# A nanobody against a bacterial nucleotidyltransferase family protein

The nanobody covered a largely helical surface of its target, a bacterial nucleotidyltransferase family protein, where nonpolar patches lay beside charged side chains.

Target: MRIHHELDLLRVVKEDRWMMNILAAVRDLHLPDSWVCAGFVRSKVWDVQHGFTERTPLGDVDVIYYDPDDIREEVEKSWEAQLRSTAPSVPWSVKNQARMHTVNGLAPYSSSTDGMSKFPETATALGLAMDEYGELRLAAPHGVSDALELTVRPSPHFRANSQLHPIYEARVAGKNWQAVWDQLQVLSVREN

Starting nanobody: QVKLEESGGGSVQTGGSLRLTCAASGRIDSISFMGWFRQAPGKEREFVSGIDLSEGRTGYADSVKGRFTISRDNAKNTVDLQMNSLKPEDTAIYYCAAFRDLFGDDVFVMTGYWGQGTQVTVSS

Predicted structure:
């Protein structure tokens, strides 16, 4: 089974009951500009492209939202606790992107997608959201092609900022994604 | 606050060996990664080797695979880099670094902790 385009990605997610339950739980929080992103999407794509029949376990399920009117970190923890009360086996992580520029040492983000665009890899900068009718939306500030083609590449933000290059190098070496997904091509920061 | 102290740098001829040690102290319970980076004159700082403190998984830059070995001692909170078969191109300042959330996808840590660096010089 192969994902060739964004519509294929949405279709395989719609057929995945676990992912749909997670997306619905997040939707029901009614958070502004919210997405389930990063490894949640990336790992599903890589599993499907490798023909895996079982989900590769996730260390985190990353929820992001954008609320510049309340950037307190304890609010994020409150949302995590609420999600944990309904889905305790899910390793929830909730982060308000209106706060995250201070953690990452950047200028303020303008949206959740803006924060996502600064994630370290293009394949990591992917997000899904569910509307009230159960329909999915995809955020892909750098497109889906690298993820679908099994290419690990620094995001434009990381590629353009030389002080982030060793961080990308350390991440890809430490994550060691090829040990699970052996068809991945992991590019160095200098490759295009 | 985490403090990193490096030791073991020096001069060696091509083919020689050195062992670097990085000792971490302070609030180390939040650190998920420790590793070594290096910077040669006129070049960007680059990753050398690192270790995931939760799972113990090690990573190496391609240029050092098979020659360098990273290890840790949890009791002493140290990370060692054994550098064998050294080449002139390994000449650089070597920095120990520690990060809280290097492996987080939405956190790529600009606020990691860095040592002061130790010089490694490999002569022909």
């Amino acid at each position: 089974m192969r994902i060739h385009h964004e519509l294929d990605l949405l279709r395989v997610v719609k057929e995945d009951r676990w992912m749909m339950n997670i997306l619905a739980a997040v939707r029901d929080l009614h958070l502004p500009d919210s997405w389930v992103c990063a490894g949640f999407v990336r790992s599903k794509v890589w599993d499907v492209q490798h023909g895996f029949t079982e989900r590769t376990p996730l260390g985190d399920v990353d929820v992001i939202y954008y609320d510049p009117d309340d950037i307190r970190e304890e609010v994020e923890k409150s949302w995590e606790a609420q999600l944990r009360s309904t889905a305790p086996s899910v390793p929830w992580s909730v982060k308000n992107q209106a706060r995250m520029h201070t953690v990452n040492g950047l200028a303020p983000y303008s949206s959740s997608t803006d924060g996502m665009s600064k994630f370290p890899e293009t394949a990591t900068a992917l997000g899904l959201a569910m509307d009230e009718y159960g329909e999915l939306r995809l955020a892909a500030p750098h497109g889906v092609s690298d993820a679908l083609e099994l290419t690990v590449r620094p995001s434009p933000h990381f590629r353009a900022n030389s002080q982030l290059h060793p961080i990308y190098e350390a991440r890809v070496a430490g994550k060691n994604w090829q040990a699970v997904w052996d068809q991945l091509q992991v590019l160095s920061v200098r490759e295009n | 606050q985490v403090k990193l102290e490096e030791s073991g740098g020096g001069s060696v001829q091509t083919g020689g060996s050195l062992r670097l040690t990085c000792a971490a102290s302070g609030r180390i319970d939040s650190i998920s990664f420790m590793g070594w980076f290096r910077q040669a004159p006129g070049k960007e700082r680059e990753f050398v080797s690192g270790i995931d403190l939760s799972e113990g998984r090690t990573g190496y830059a391609d240029s050092v695979k098979g020659r360098f070995t990273i290890s840790r001692d949890n009791a002493k909170n140290t990370v060692d880099l054994q550098m064998n078969s050294l080449k002139p191109e390994d000449t650089a300042i070597y920095y120990c670094a520690a990060f809280r959330d290097l492996f987080g996808d939405d956190v790529f840590v600009m606020t990691g902790y860095w040592g002061q660096g130790t010089q490694v010089t490999v002569s022909s």

Structures and binding effects were all computed, not measured, and reflect how a structure prediction model judged each interface. Numbering runs sequentially along each chain, without an antibody numbering scheme. Every swap was in the binder, and each mutant was compared with the baseline, the best design up to that point.

## CDR3 and its flanking contacts

D106I, F108V and V109N left predicted affinity essentially unchanged. I106 removed a negative charge near target D62 and packed against that residue, I64, K95 and F119. The smaller V108 traded packing on target N104, L106, F158 and L164 for P120, while N109 found no stable partner. Gains and losses may have canceled, and the starting design remained the baseline.

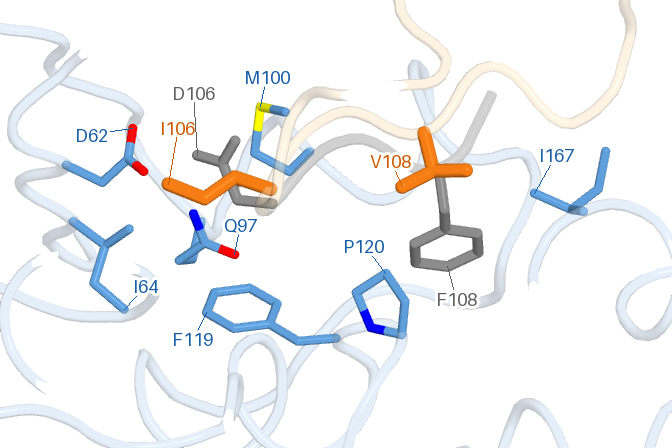
D106I and F108V near target D62, I64, F119 and P120, with old side chains gray, new ones orange and target residues blue. Here and below, any dashes link polar atoms that lie close in one sampled model; the text counts only contacts that most of the models share.

With R57L, F99I and D105T, predicted affinity fell sharply. No reliable pose emerged, leaving the new contacts unknown. Binder D105 had formed salt bridges with target R42, R171 and K175, which neutral threonine cannot reproduce.

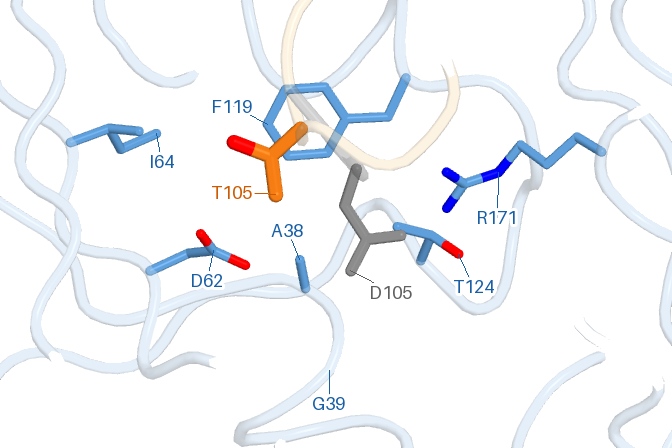
D105T near target A38, G39, T124 and R171.

F103G, D106S and F108W were computed to be strongly unfavorable. Glycine lost the packing of binder F103 on target G174 and K175. Although S106 still touched target F119 and W108 packed broadly nearby, the framework lost contacts with target E169 and A170.

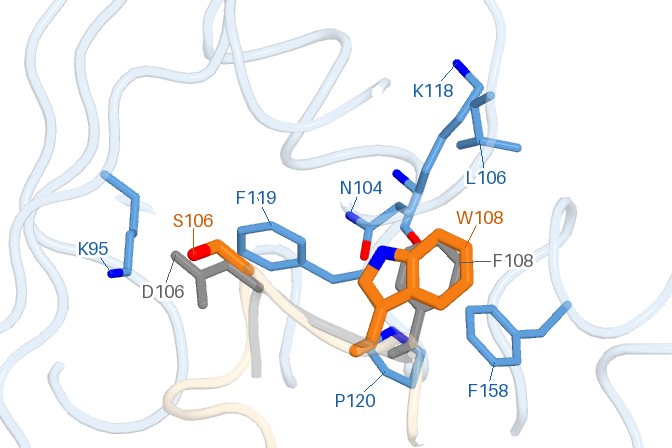
F108W and D106S near target N104, K118, F119 and F158.

The predicted effect of R57Y, L102E and F108I was strongly negative. Y57 retained target N176 and I108 retained N104 and F158, but E102 lost the leucine's hold on target A170 and R171, and the pose shifted. A carboxylate probably suited this packing site poorly.

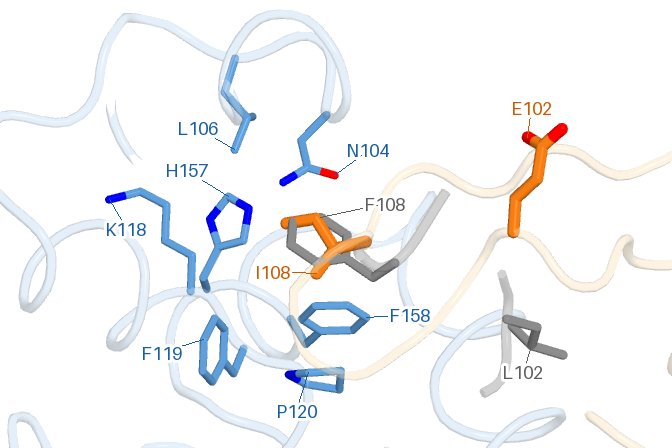
F108I and L102E, with target N104, P120 and F158.

Predicted affinity also dropped steeply for L102Q, F103L and F108M. Polar Q102 made no lasting contact, L103 only grazed target R171 and K175, and M108 kept part of the former packing. Weakening neighboring binder positions 102 and 103 together may have loosened the loop.

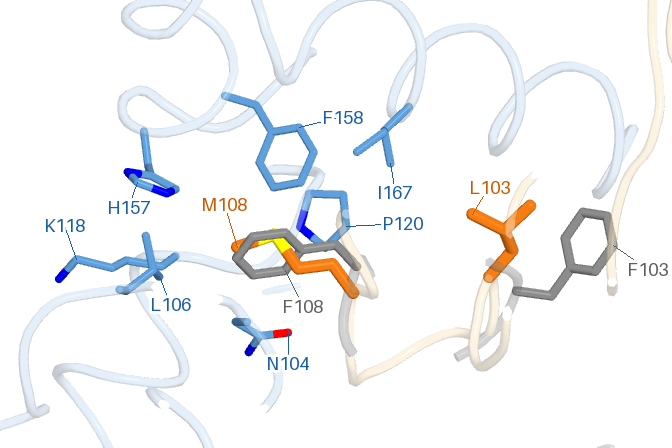
F108M and F103L, with target N104, L106, F158 and I167.

F99N, F103I and D106E had a large negative predicted effect. The mutant could not be placed with confidence. It lacked the rings that had covered target I167, G174 and K175, and still carried an acid at the position formerly near target D62.

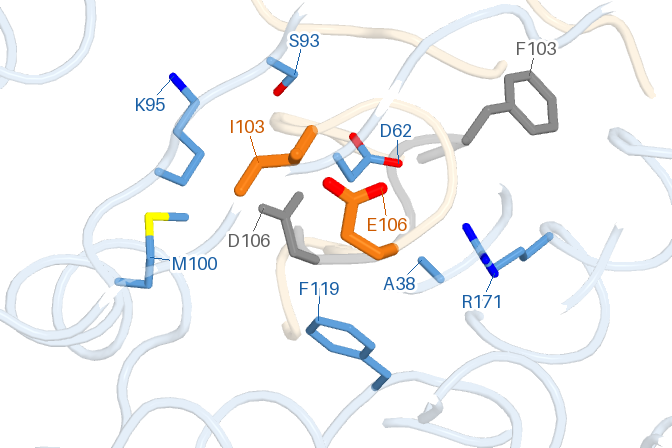
D106E and F103I, with target D62, K95, F119 and R171.

## Contacts around target L164 to N176

F99P, V107T and M110F lowered predicted affinity substantially. T107 reached target D62 and F119, but P99 lost target I167 and F110 lost the methionine's packing on target N104 and L164. The added contacts apparently could not compensate.

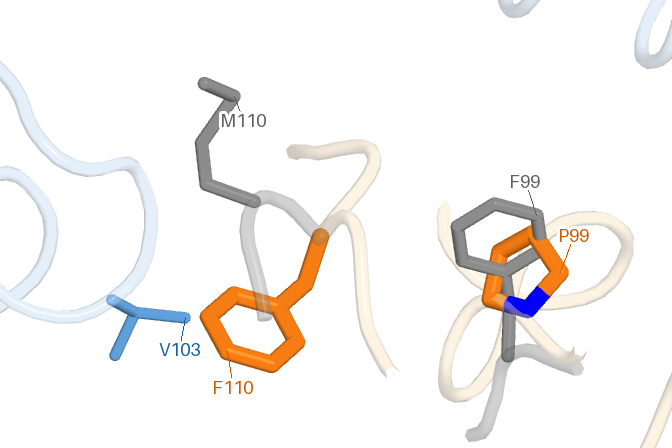
M110F and F99P near target V103, with the old binder laid onto the new pose.

T58K, L102P and V109A were computed to be highly unfavorable. K58 and A109 remained marginal contacts, while P102 gave up the packing on target A170 and the backbone hydrogen bond to target R171. Proline's restricted backbone may have contributed to the accompanying shift in pose.

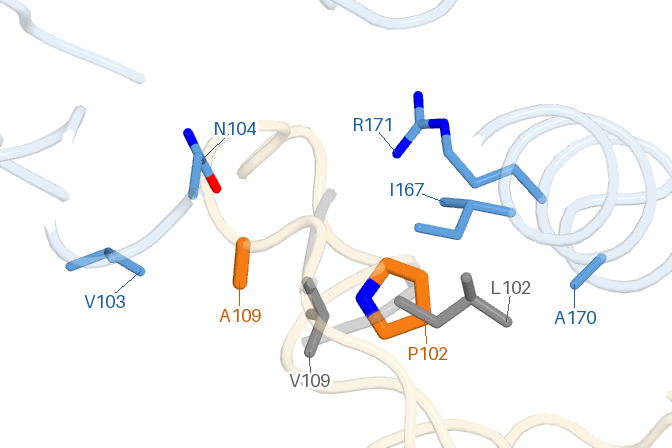
L102P and V109A near target V103, N104, A170 and R171.

For F33S, T58A and F103R, predicted affinity fell markedly. No dependable pose was obtained. The swaps removed aromatic packing on target A170, G174 and K175, and arginine may have been repelled by target R171 and K175.

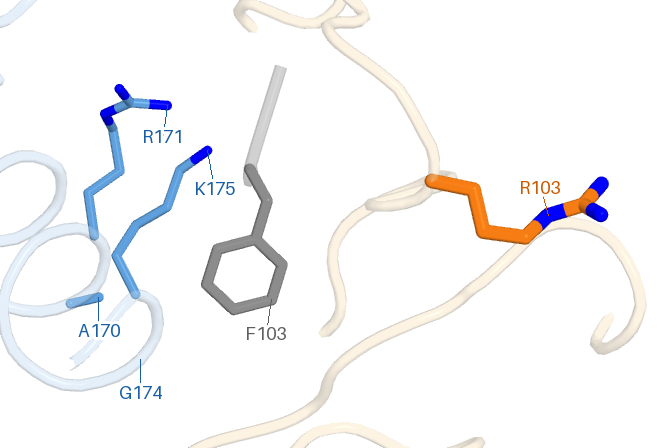
F103R near target R171, G174 and K175, with the mutant laid onto the baseline pose.

## The charged pocket and adjoining surfaces

The predicted effect of G104L, D105E and D106S was negative, though less severe. E105 preserved the salt bridges to target R42, R171 and K175 but lost the hydrogen bond to target G39 and approached the like-charged target D60. L104 lost the backbone bond to target R171, and S106 stayed on target F119. The retained charge may have limited the damage.

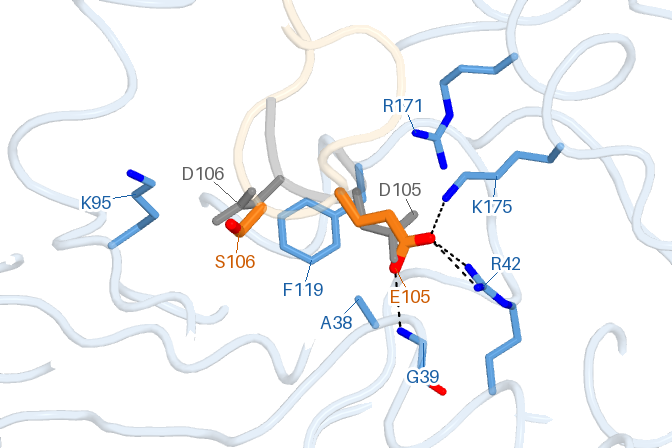
D105E and D106S near target G39, R42, F119, R171 and K175.

G59L, F99K and M110T caused a large fall in predicted affinity. L59 packed on target A173 and G174, and K99 still reached target I167, but T110 lost target N104 and L164. The pose moved and framework contacts with target E169 and A170 were lost, possibly because leucine needed more room than glycine.

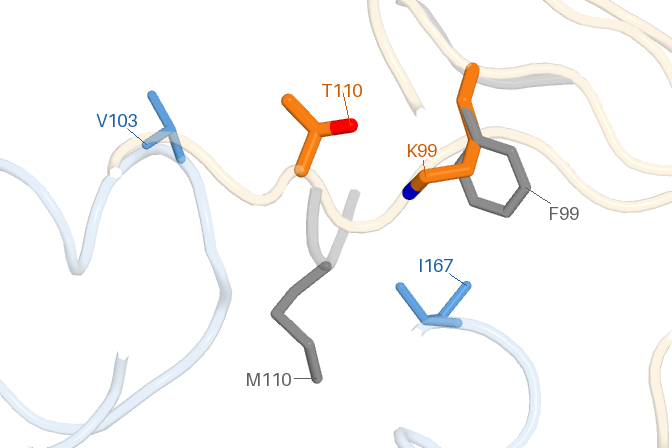
M110T and F99K near target V103 and I167, with the old binder laid onto the new pose.

L102E, F103Y and D106T were computed to be very unfavorable. T106 added packing on target D62 and I64, yet neither E102 nor Y103 held a contact, and framework hydrogen bonds to target H165 and E169 disappeared. Keeping a ring at binder position 103 was insufficient in this combination.

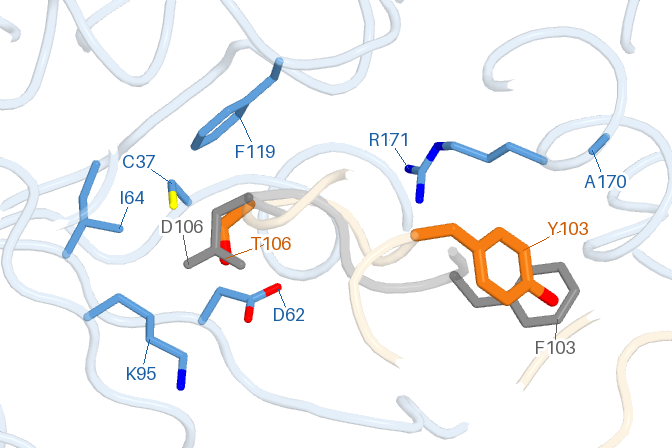
D106T and F103Y, with target D62, I64, F119 and R171.

## Packing along CDR3

With L102F, D106I and F108V, predicted affinity rose, and the mutant became the baseline. F102 kept packing on target A170 and R171 and extended to I167. I106 again replaced a repulsive charge with packing on target D62, I64, K95 and F119, adding a backbone bond to target N104, while V108 rested on target P120 and F158. D106I and F108V had been neutral alongside V109N, which suggested a contribution from the larger F102 without isolating it.

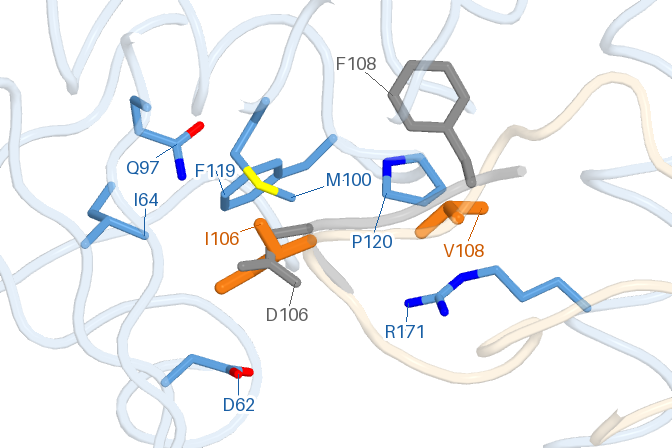
D106I and F108V near target D62, I64, F119 and P120.

G104S, V109N and M110P had a positive predicted effect, and all were carried into a new baseline. S104 kept the backbone bond to target R171. N109, replacing a barely engaged valine, packed on target N104 and hydrogen-bonded to its backbone. P110 packed on target I167, whereas methionine had lacked a stable contact in the preceding baseline. N109 had found no partner earlier, so its role probably depended on the surrounding loop.

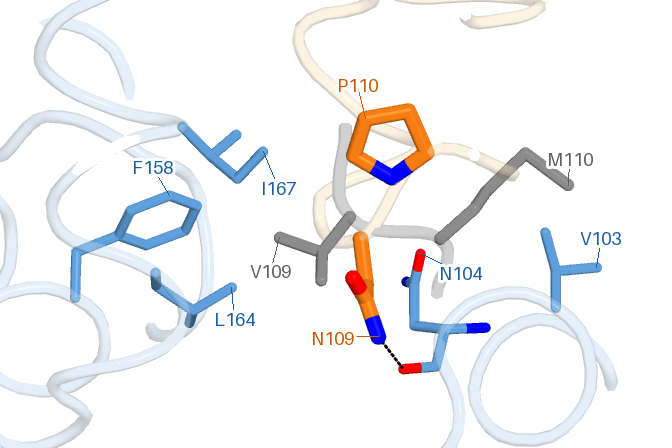
V109N and M110P near target V103, N104 and I167.

Against this baseline, T58P, S104R and D105F lowered predicted affinity sharply. F105 lost the salt bridges to target R42 and R171, and R104 lost the backbone bond to R171, both merely brushing target D60. P58 made no stable contact. These bulky CDR3 residues apparently could not occupy the pocket.

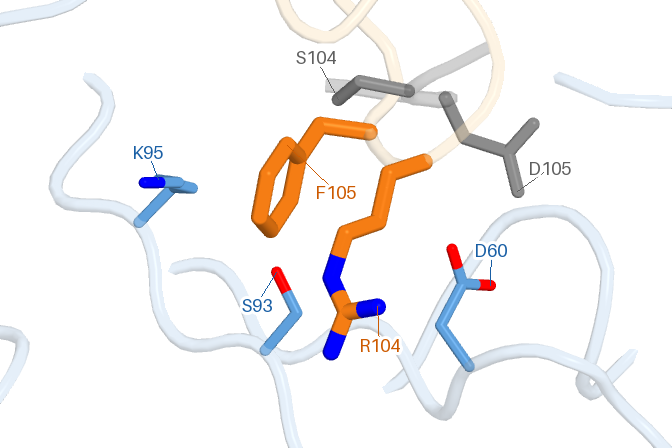
D105F and S104R near target D60, S93 and K95, with the old binder laid onto the new pose.

F33H, R57L and D105L were computed to be strongly unfavorable, and the baseline stood. No trustworthy pose was found. The swaps replaced residues that had packed on target A170, hydrogen-bonded to target G174 and paired with target R42 and R171, respectively.

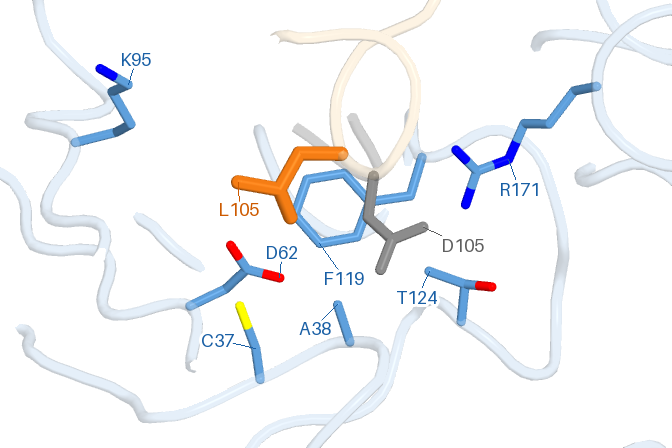
D105L near target A38, D62, T124 and R171.

## What the predictions favored

The best design carried L102F, G104S, D106I, F108V, V109N and M110P. Its interface was modelled confidently, with predicted affinity far above that of the start.

Best design: QVKLEESGGGSVQTGGSLRLTCAASGRIDSISFMGWFRQAPGKEREFVSGIDLSEGRTGYADSVKGRFTISRDNAKNTVDLQMNSLKPEDTAIYYCAAFRDFFSDIVVNPTGYWGQGTQVTVSS

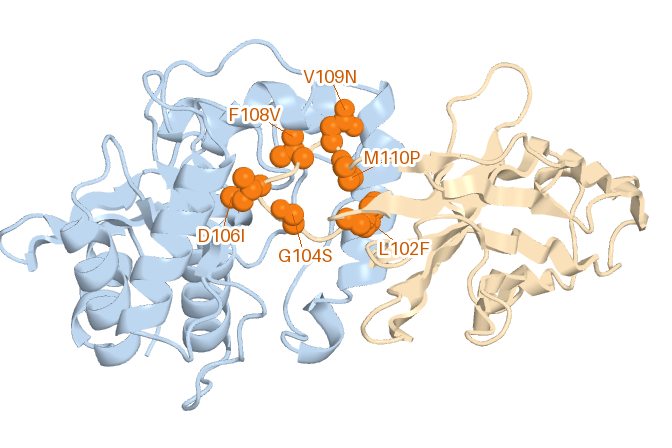
The whole complex, with the target pale blue, the binder pale orange and changed side chains as orange spheres.

Because swaps came in groups, individual preferences remained inferences. The predictions favored aspartate at binder position 105, facing target R42 and R171, preceded by a small residue at 104. They favored binder phenylalanines at 99, 102 and 103 along target I167 to K175, supported by binder F33, F37 and F47 around target A170 and binder E44 at target H165. Near target D62, F119 and F158, binder I106 and V108 fitted, with binder N109 and P110 engaging target N104 and I167.

Changes to avoid, on these predictions, were removing the acid at binder position 105, adding bulk at 104, placing polar residues or proline at 102, and replacing the phenylalanine at 99 or 103.